# Tuning a nanobody against a DUF306 protein

The target is a DUF306 domain-containing protein from Sphingomonas sanxanigenens, and the sequence used here may be just one domain of it. The site is a surface of β-strands bordered by loops, mixing small nonpolar side chains with polar and positively charged ones. The binder is a nanobody of 118 residues.

Target sequence: MTILLILAGCAAPPASQPTSPPPPPPTADAAGLTGIWAIKAIDNQPLEGAPATIAFAGDRVSGTTGCNRFNGSFQLAGDRLTIGALGTTRMACPPPLMQRETVLLARFAAPLAVSGGAAGTLTLTGTGGETVLLERQ

Starting nanobody: QVQLVESGGGLVQPGGSLRLSCAASGFTFGNLMINWYRQVPGQGLEWVTSIGPGGTAYYADSVKGRFTVSRDNPKSTVSLQMNSLKPEDTGVYYCMAFDVFDFDDDHWGQGTQVTVSS

The predicted pose of the binder on its target:
Amino acid sequence: MTILLILAGCAAPPASQPTSPPPPPPTADAAGLTGIWAIKAIDNQPLEGAPATIAFAGDRVSGTTGCNRFNGSFQLAGDRLTIGALGTTRMACPPPLMQRETVLLARFAAPLAVSGGAAGTLTLTGTGGETVLLERQ
Amino acid sequence: QVQLVESGGGLVQPGGSLRLSCAASGFTFGNLMINWYRQVPGQGLEWVTSIGPGGTAYYADSVKGRFTVSRDNPKSTVSLQMNSLKPEDTGVYYCMAFDVFDFDDDHWGQGTQVTVSS
């Protein structure tokens, strides 16, 4: 019986769990993410051909894969970026661009850690260590 | 009410040059990604070149070294300098733009004809 919601559950904030550590401090804020970024590399492979971009403003994200455009919402908590469901256009492109698009949209649909690098760059890192390199425009 | 207008097309011999222009109105021009596509007869649209809000230019392999894209933000125009033209560059050239922060439809010009022929 026990379903108890432990309330562990209920809409209650997790912060009331007895042994929970304090939440980690924020590592980046939305101001650091704000702006227009070129997507320069996926898993350390530089992109060629039609450019891909991602832009963050307010709580909105938008961009292009090089084939289709996308937009949606995002949240940033500390270094953890979560992108919501994306709306996309539906143009058909040559297979290399369609393959790039499939990879990028899958990465954006999963949790990402944001880290800085060289000046003007950010890296988005998936839970399996997959990366997307961004360069500020 | 947004609008893109291409100009500068024409007939040129192989090895010649043309300069295309794309004039944009009704946009926040500084936010635009501006793209050139071409329609070759009997084929789909081919991406040719792009220029981003910060001025970074991108080129298809088939035109690298021959074409140069540039933007003039005060005049709200993008130019495409096409040098060393070949017959396979023949087609209708379209300017396409979108605001990188806006999820609106892509905006296309009406196109300008480029013909490279002896």

Every structure here is computed, and every statement about binding is drawn from those predictions, with nothing measured. Residues are numbered sequentially along each chain, without an antibody numbering scheme.

In the starting model, target P51 is surrounded by the nanobody's M33 from CDR1, W47 from the framework, and S50 and Y58 from CDR2. Also in CDR2, P53 rests on target I36 and T56 hydrogen-bonds to target Q137. CDR3 covers the strands: V100 and F101 meet the nonpolar patch around target I36, while F98, D102, F103, D104 and D106 gather around target R69.

Each variant is made from the best design so far, called the parent, and is compared with it. All changes are in the nanobody.

## S50G+Y58E

S50G+Y58E is predicted to weaken binding greatly. In the parent, both CDR2 residues lie against target P51, but the variant cannot be placed on the target with confidence. Glycine removes one side chain from around the proline, and glutamate replaces an aromatic ring with a charge. Either could spoil a nonpolar contact, and the pair does not tell us which matters more.

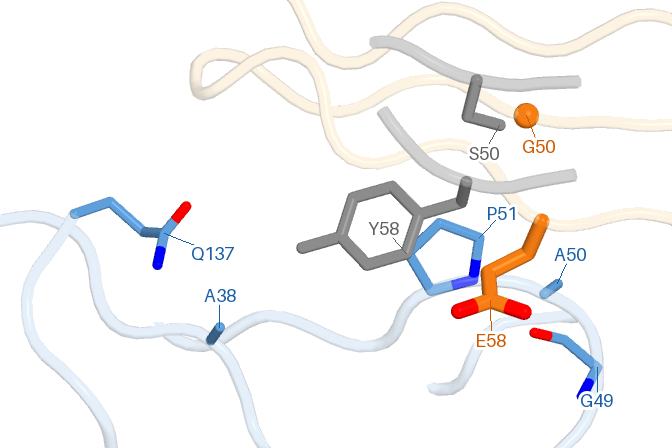
S50G+Y58E near target G49, A50 and P51, with old side chains in gray, new ones in orange and target residues in blue. Each close-up shows one of several predicted models, with close polar atoms joined by dashes; only those that persist from model to model count as bonds in the text.

## F98I

With F98I, computed binding goes down sharply. The parent's F98, in CDR3, lies across target T64 and R69, whereas the isoleucine variant has no reliable pose. Isoleucine is hydrophobic too, so the likely issue is shape: a short, branched side chain cannot offer an arginine the broad face of a ring.

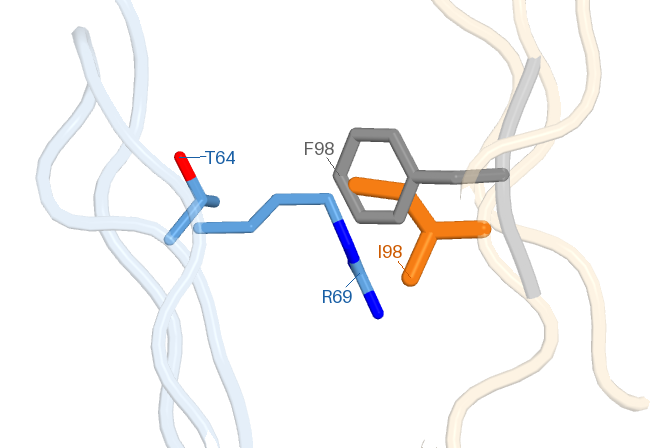
F98I beside target T64 and R69.

## D106R

The D106R variant is far less likely to bind, by the model. D106 in CDR3 forms a salt bridge with target R69, and after the change no trustworthy complex emerges. The reversal removes an attraction and would put a bulky positive group beside another, which plausibly explains the loss.

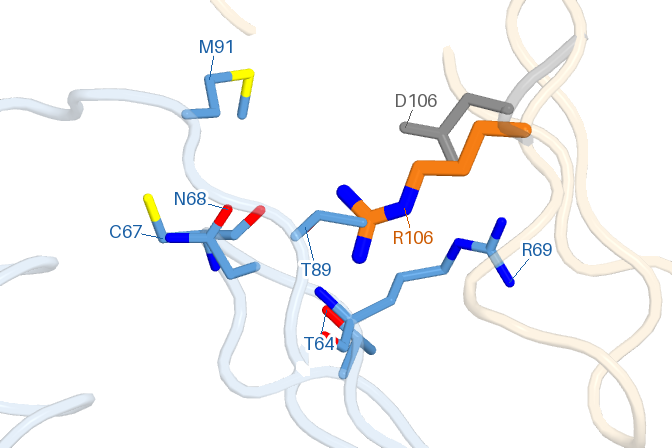
D106R, laid onto the parent's pose, with target T64, R69, T89 and M91.

## Y58I+D106E

Predicted affinity is much lower for Y58I+D106E. The parent has Y58 against target P51 and D106 paired with target R69, while the variant's placement is uncertain. Both changes look mild, since one keeps a hydrophobic surface and the other a negative charge. Still, the first gives up a ring and the second moves the carboxylate out by one carbon, and either may be responsible.

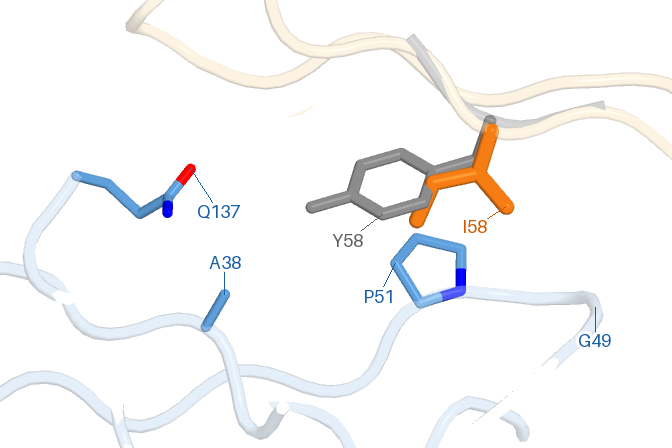
Y58I, laid onto the parent's pose, near target G49, P51 and Q137.

## G54S+F103G

G54S+F103G is predicted to strengthen binding. In CDR2, G54 has no consistent contact, and the new serine just grazes target Q137. In CDR3, F103 lies over target R69, F70, N71 and T89, and the glycine trades all that for a backbone hydrogen bond to R69. Nanobody M33 also picks up target T53.

Removing such a well-connected ring might seem costly, but glycine may let the loop settle closer to the strand. The serine could contribute as well, so the credit belongs to the pair. This variant becomes the parent.

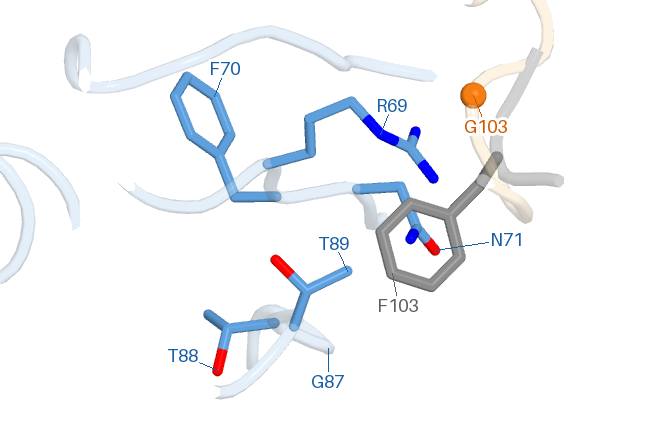
F103G beside target R69, F70, N71 and T89.

## D102E

D102E leaves computed binding essentially unchanged. In the current parent, this CDR3 aspartate has no lasting contact with the target, while the glutamate makes a backbone hydrogen bond to target R69. That bond does not use the longer side chain and brings no evident benefit, so the parent stays.

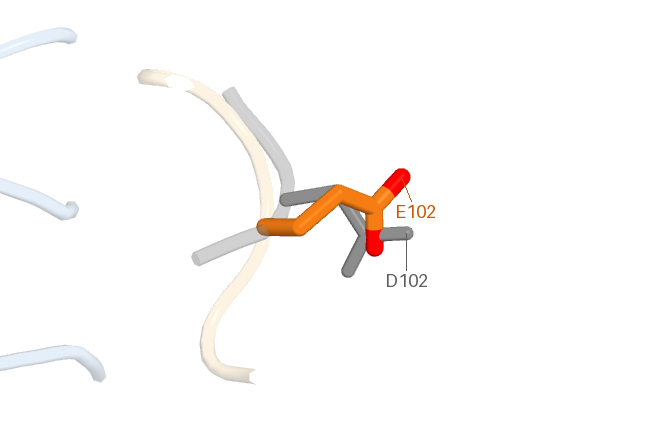
D102E, with no target residue close enough to be drawn.

## S50G+F101L

For S50G+F101L, the model makes binding much less likely. The parent's S50 touches target P51, and its F101 in CDR3 spreads over target G35, I36, A55 and A57. The variant finds no dependable pose. A patch made mostly of small residues leaves room for a broad ring, and leucine may cover it poorly. However, S50G also appeared in an earlier heavy loss, so leucine cannot be singled out.

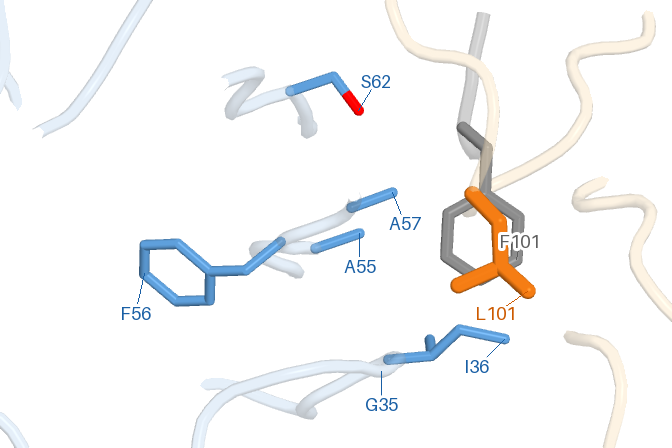
F101L over target G35, I36, A55 and A57.

## F98T

Computed binding drops steeply with F98T. The phenylalanine's contact with target T64 and R69 gives way to a complex the model cannot settle. Threonine is branched like isoleucine, but smaller and more polar, which supports the idea that this position needs reach and a broad nonpolar surface.

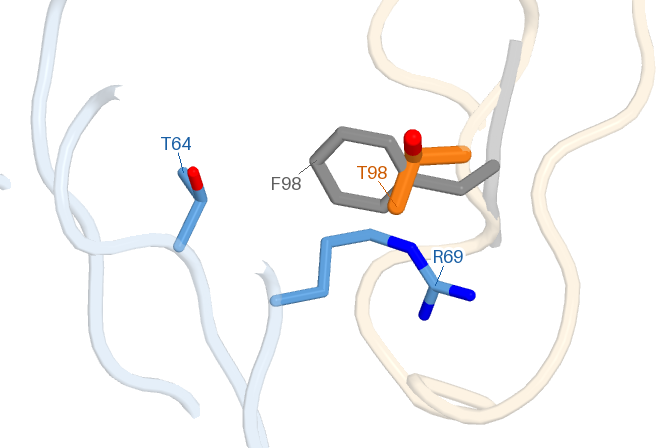
F98T, laid onto the parent's pose, beside target T64 and R69.

## D106N

D106N lowers predicted affinity. The aspartate both leans on target R69 and forms a salt bridge with it. Asparagine stays against the arginine, but offers a neutral hydrogen bond in place of the ion pair. Since the two side chains are nearly the same size, the charge itself appears to be worth something.

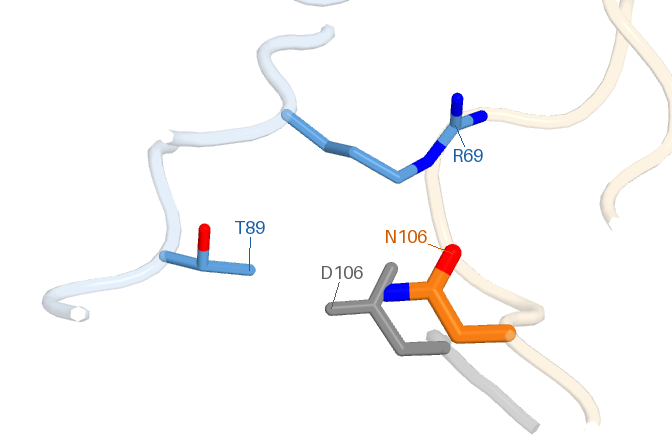
D106N with target R69 and T89.

## M33Y+F101N

M33Y+F101N is predicted to weaken binding severely. In the parent, M33 of CDR1 reaches target P51 and T53, and F101 covers the patch around target I36. The variant has no convincing placement. Tyrosine may be too bulky and rigid for the methionine's space, and asparagine would put a polar amide on a nonpolar surface, but their effects cannot be separated.

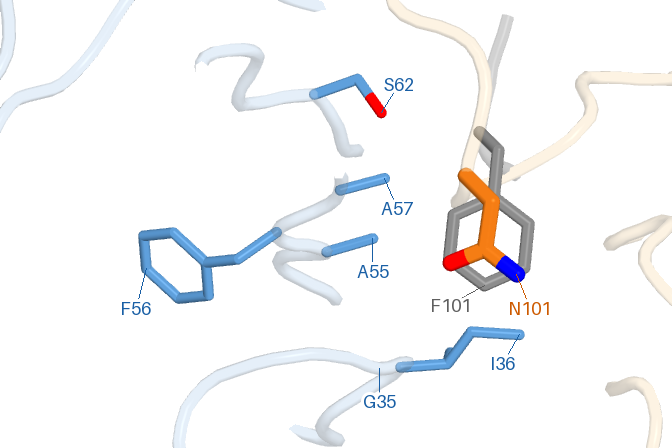
F101N over target G35, I36, A55 and A57.

## D104Q

With D104Q, computed binding goes up. The CDR3 aspartate only brushes target R69 and N71, whereas glutamine lies properly against N71. Nanobody F101 gains a backbone hydrogen bond to target S62, and M33 loses touch with target T53. A longer, neutral amide probably suits the target's asparagine better, since it reaches farther and can both donate and accept hydrogen bonds. D104Q is carried forward, joining G54S+F103G in the parent.

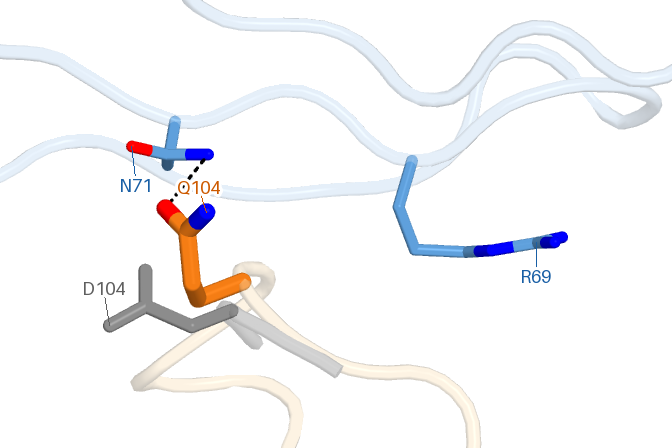
D104Q beside target R69 and N71.

## Y58F+F98D

Predicted affinity falls a long way with Y58F+F98D. The parent's rings meet target P51 at position 58 and target T64 and R69 at position 98, but the variant cannot be positioned reliably. Y58F removes only a hydroxyl, while F98D swaps a ring for a small acid. The earlier single changes at 98 make F98D the likelier cause, despite the nearby arginine, though it is not tested alone.

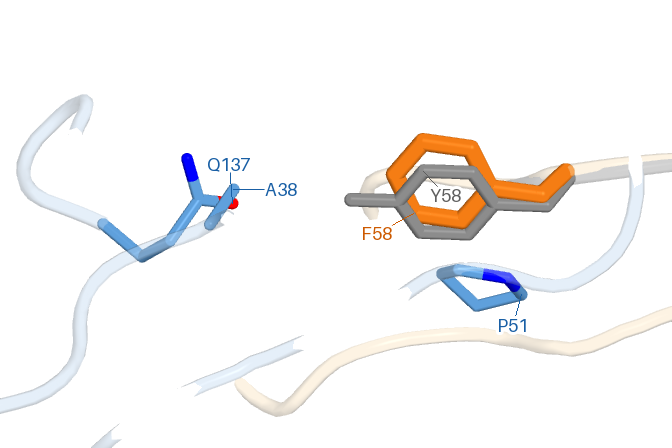
Y58F, laid onto the parent's pose, near target A38, P51 and Q137.

## D102E with Q104 in place

On this parent, D102E is predicted to weaken binding. D102 now makes glancing contact with target S62 and N71, and the glutamate again forms a backbone hydrogen bond to target R69. These contacts do not explain the decline. The same change was neutral before D104Q, so its effect seems to depend on the rest of the loop.

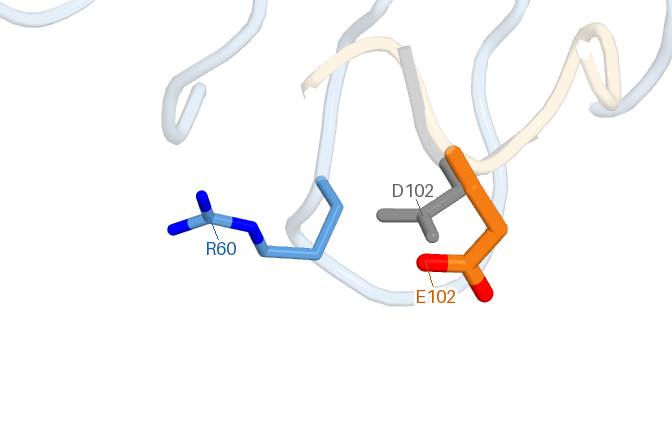
D102E near target R60.

## F98M

F98M makes the nanobody less likely to bind, by the model. Methionine keeps the phenylalanine's contacts with target T64 and R69, and nanobody D99 and D102 even gain backbone hydrogen bonds to R69. The loss is smaller than with isoleucine or threonine on earlier parents, perhaps because a long, flexible side chain can span the same space. What it lacks is the flat aromatic face that pairs well with arginine.

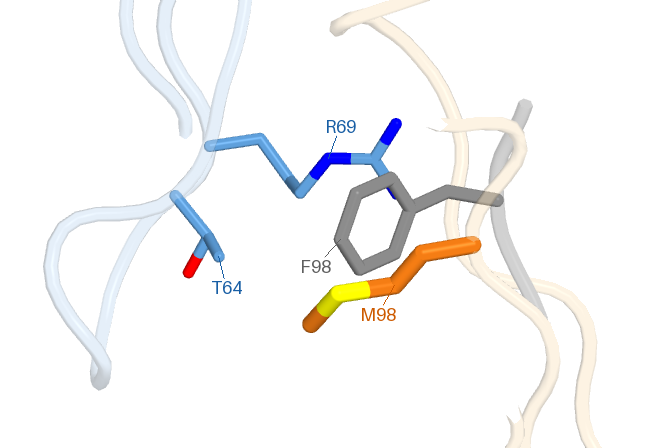
F98M beside target T64 and R69.

## D106E

D106E on its own sends computed binding sharply down. Glutamate retains the aspartate's salt bridge with target R69, but the pose shifts and nanobody F101 loses its backbone hydrogen bond to target S62. Accommodating the extra carbon may displace the rest of the interface. Taken with D106N and D106R, this suggests that both a short side chain and a negative charge matter here.

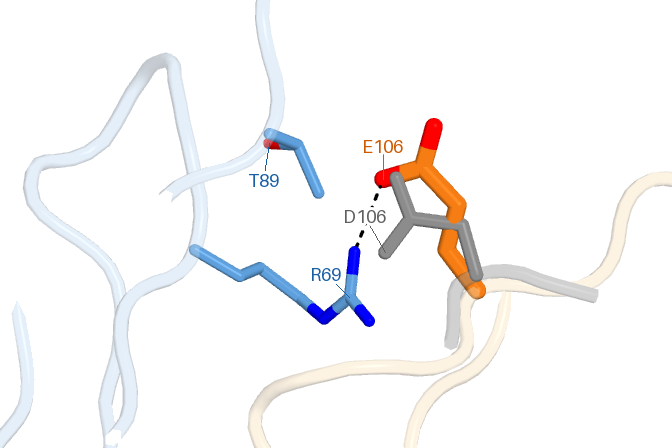
D106E with target R69 and T89.

## G52L

Predicted affinity is higher with G52L. The CDR2 glycine has no regular contact with the target, while leucine reaches target T53 and Q137. Nanobody S54 now hydrogen-bonds to Q137 and M33 meets target T64, although F101 gives up its backbone bond to target S62. The leucine probably fills unused space against the nonpolar parts of the threonine and glutamine, and may steady CDR2 in doing so. This variant is the new parent.

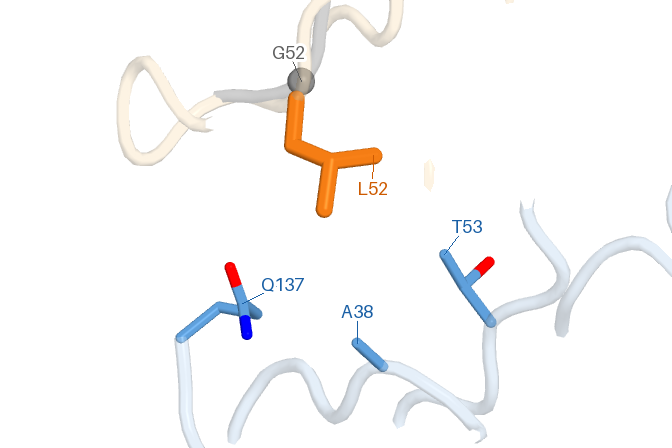
G52L with target A38, T53 and Q137.

## Y58G+F98I

Y58G+F98I brings computed binding down. Without the tyrosine ring, position 58 only skims target G49 and P51, and isoleucine at 98 keeps target R69 but not T64. Nanobody L52 extends to target A38 and P51, and S54 gains a backbone hydrogen bond to target Q137. Against that, W47 leaves P51, T56 loses its bond to Q137, and G103 loses its backbone bond to target N71.

The complex holds together here, unlike with F98I on the starting design, perhaps because the accumulated changes give more support. Neither change can be assigned the loss alone.

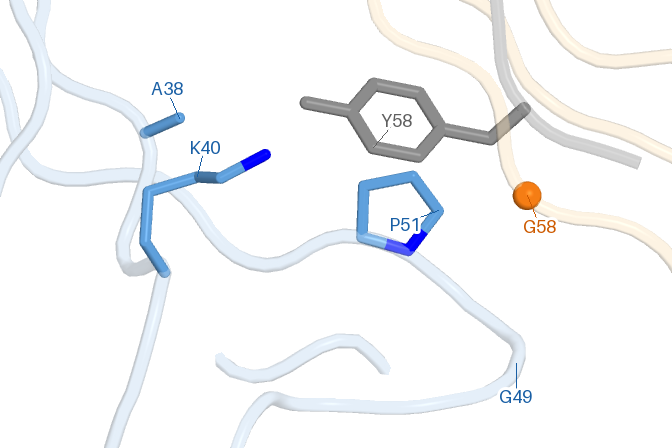
Y58G near target A38, K40, G49 and P51.

## Y58K+D105E

The model rates Y58K+D105E as less likely to bind. Lysine still lies against target P51, as tyrosine does, but it brings a positive charge close to target K40. In CDR3, the slight contact of D105 with target R69 disappears with glutamate. Nanobody L52 gains target P51, and the backbone bond of G103 moves from target N71 to R69. Repulsion between the lysines is a plausible cause, though D105E may share the responsibility. The parent is retained.

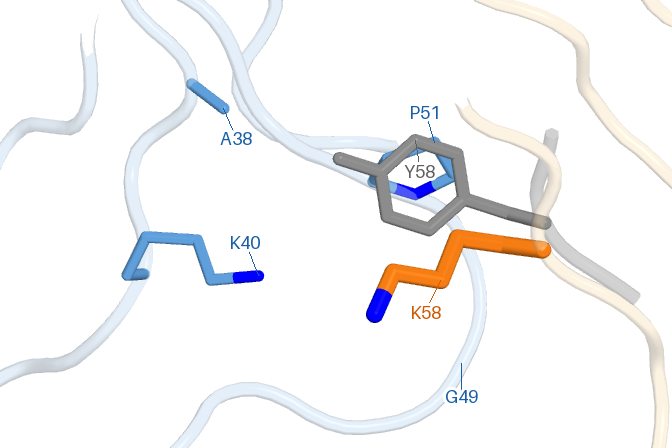
Y58K near target A38, K40, G49 and P51.

## The final design

The best design is G52L+G54S+F103G+D104Q. Its predicted affinity is much higher than that of the starting nanobody, and its interface is modelled with confidence.

Final nanobody: QVQLVESGGGLVQPGGSLRLSCAASGFTFGNLMINWYRQVPGQGLEWVTSILPSGTAYYADSVKGRFTVSRDNPKSTVSLQMNSLKPEDTGVYYCMAFDVFDGQDDHWGQGTQVTVSS

In CDR2, L52 rests on target T53 and Q137, while S54 joins T56 in hydrogen-bonding to Q137. In CDR3, the G103 backbone and Q104 both hydrogen-bond to target N71, and the D99 backbone bonds to target R69. The starting contacts of F98, F101, Y58 and D106 remain.

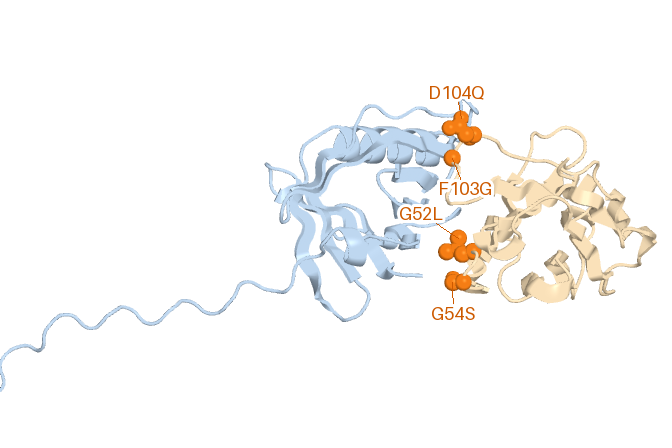
The whole final complex, with the target in pale blue, the nanobody in pale orange and side chains that differ from the start as orange spheres.

## What this target wants

The clearest preferences surround target R69. The predictions favor phenylalanine at nanobody position 98, lying across R69 and T64, and aspartate at 106 for the salt bridge. They disfavor branched or small polar side chains at 98, and even methionine falls short. At 106 they disfavor removing, reversing or extending the charge.

Two nonpolar patches complete the core: target P51, enclosed by nanobody M33, W47, S50 and Y58, and the surface around target I36, covered by P53, V100 and F101. The predictions favor keeping the rings at 58 and 101, along with M33 and S50, and avoiding a positive charge near target K40. This evidence is less direct, because those positions are only ever changed in pairs.

The modelled gains come where contact was absent, light or replaceable: leucine at 52 against target T53 and Q137, glutamine at 104 facing target N71, and serine at 54 together with glycine at 103. Lengthening the acid at 102 brings no predicted gain. Throughout, the predictions favor side chains of the right length and shape, and an added hydrogen bond or a preserved salt bridge does not by itself make a better design.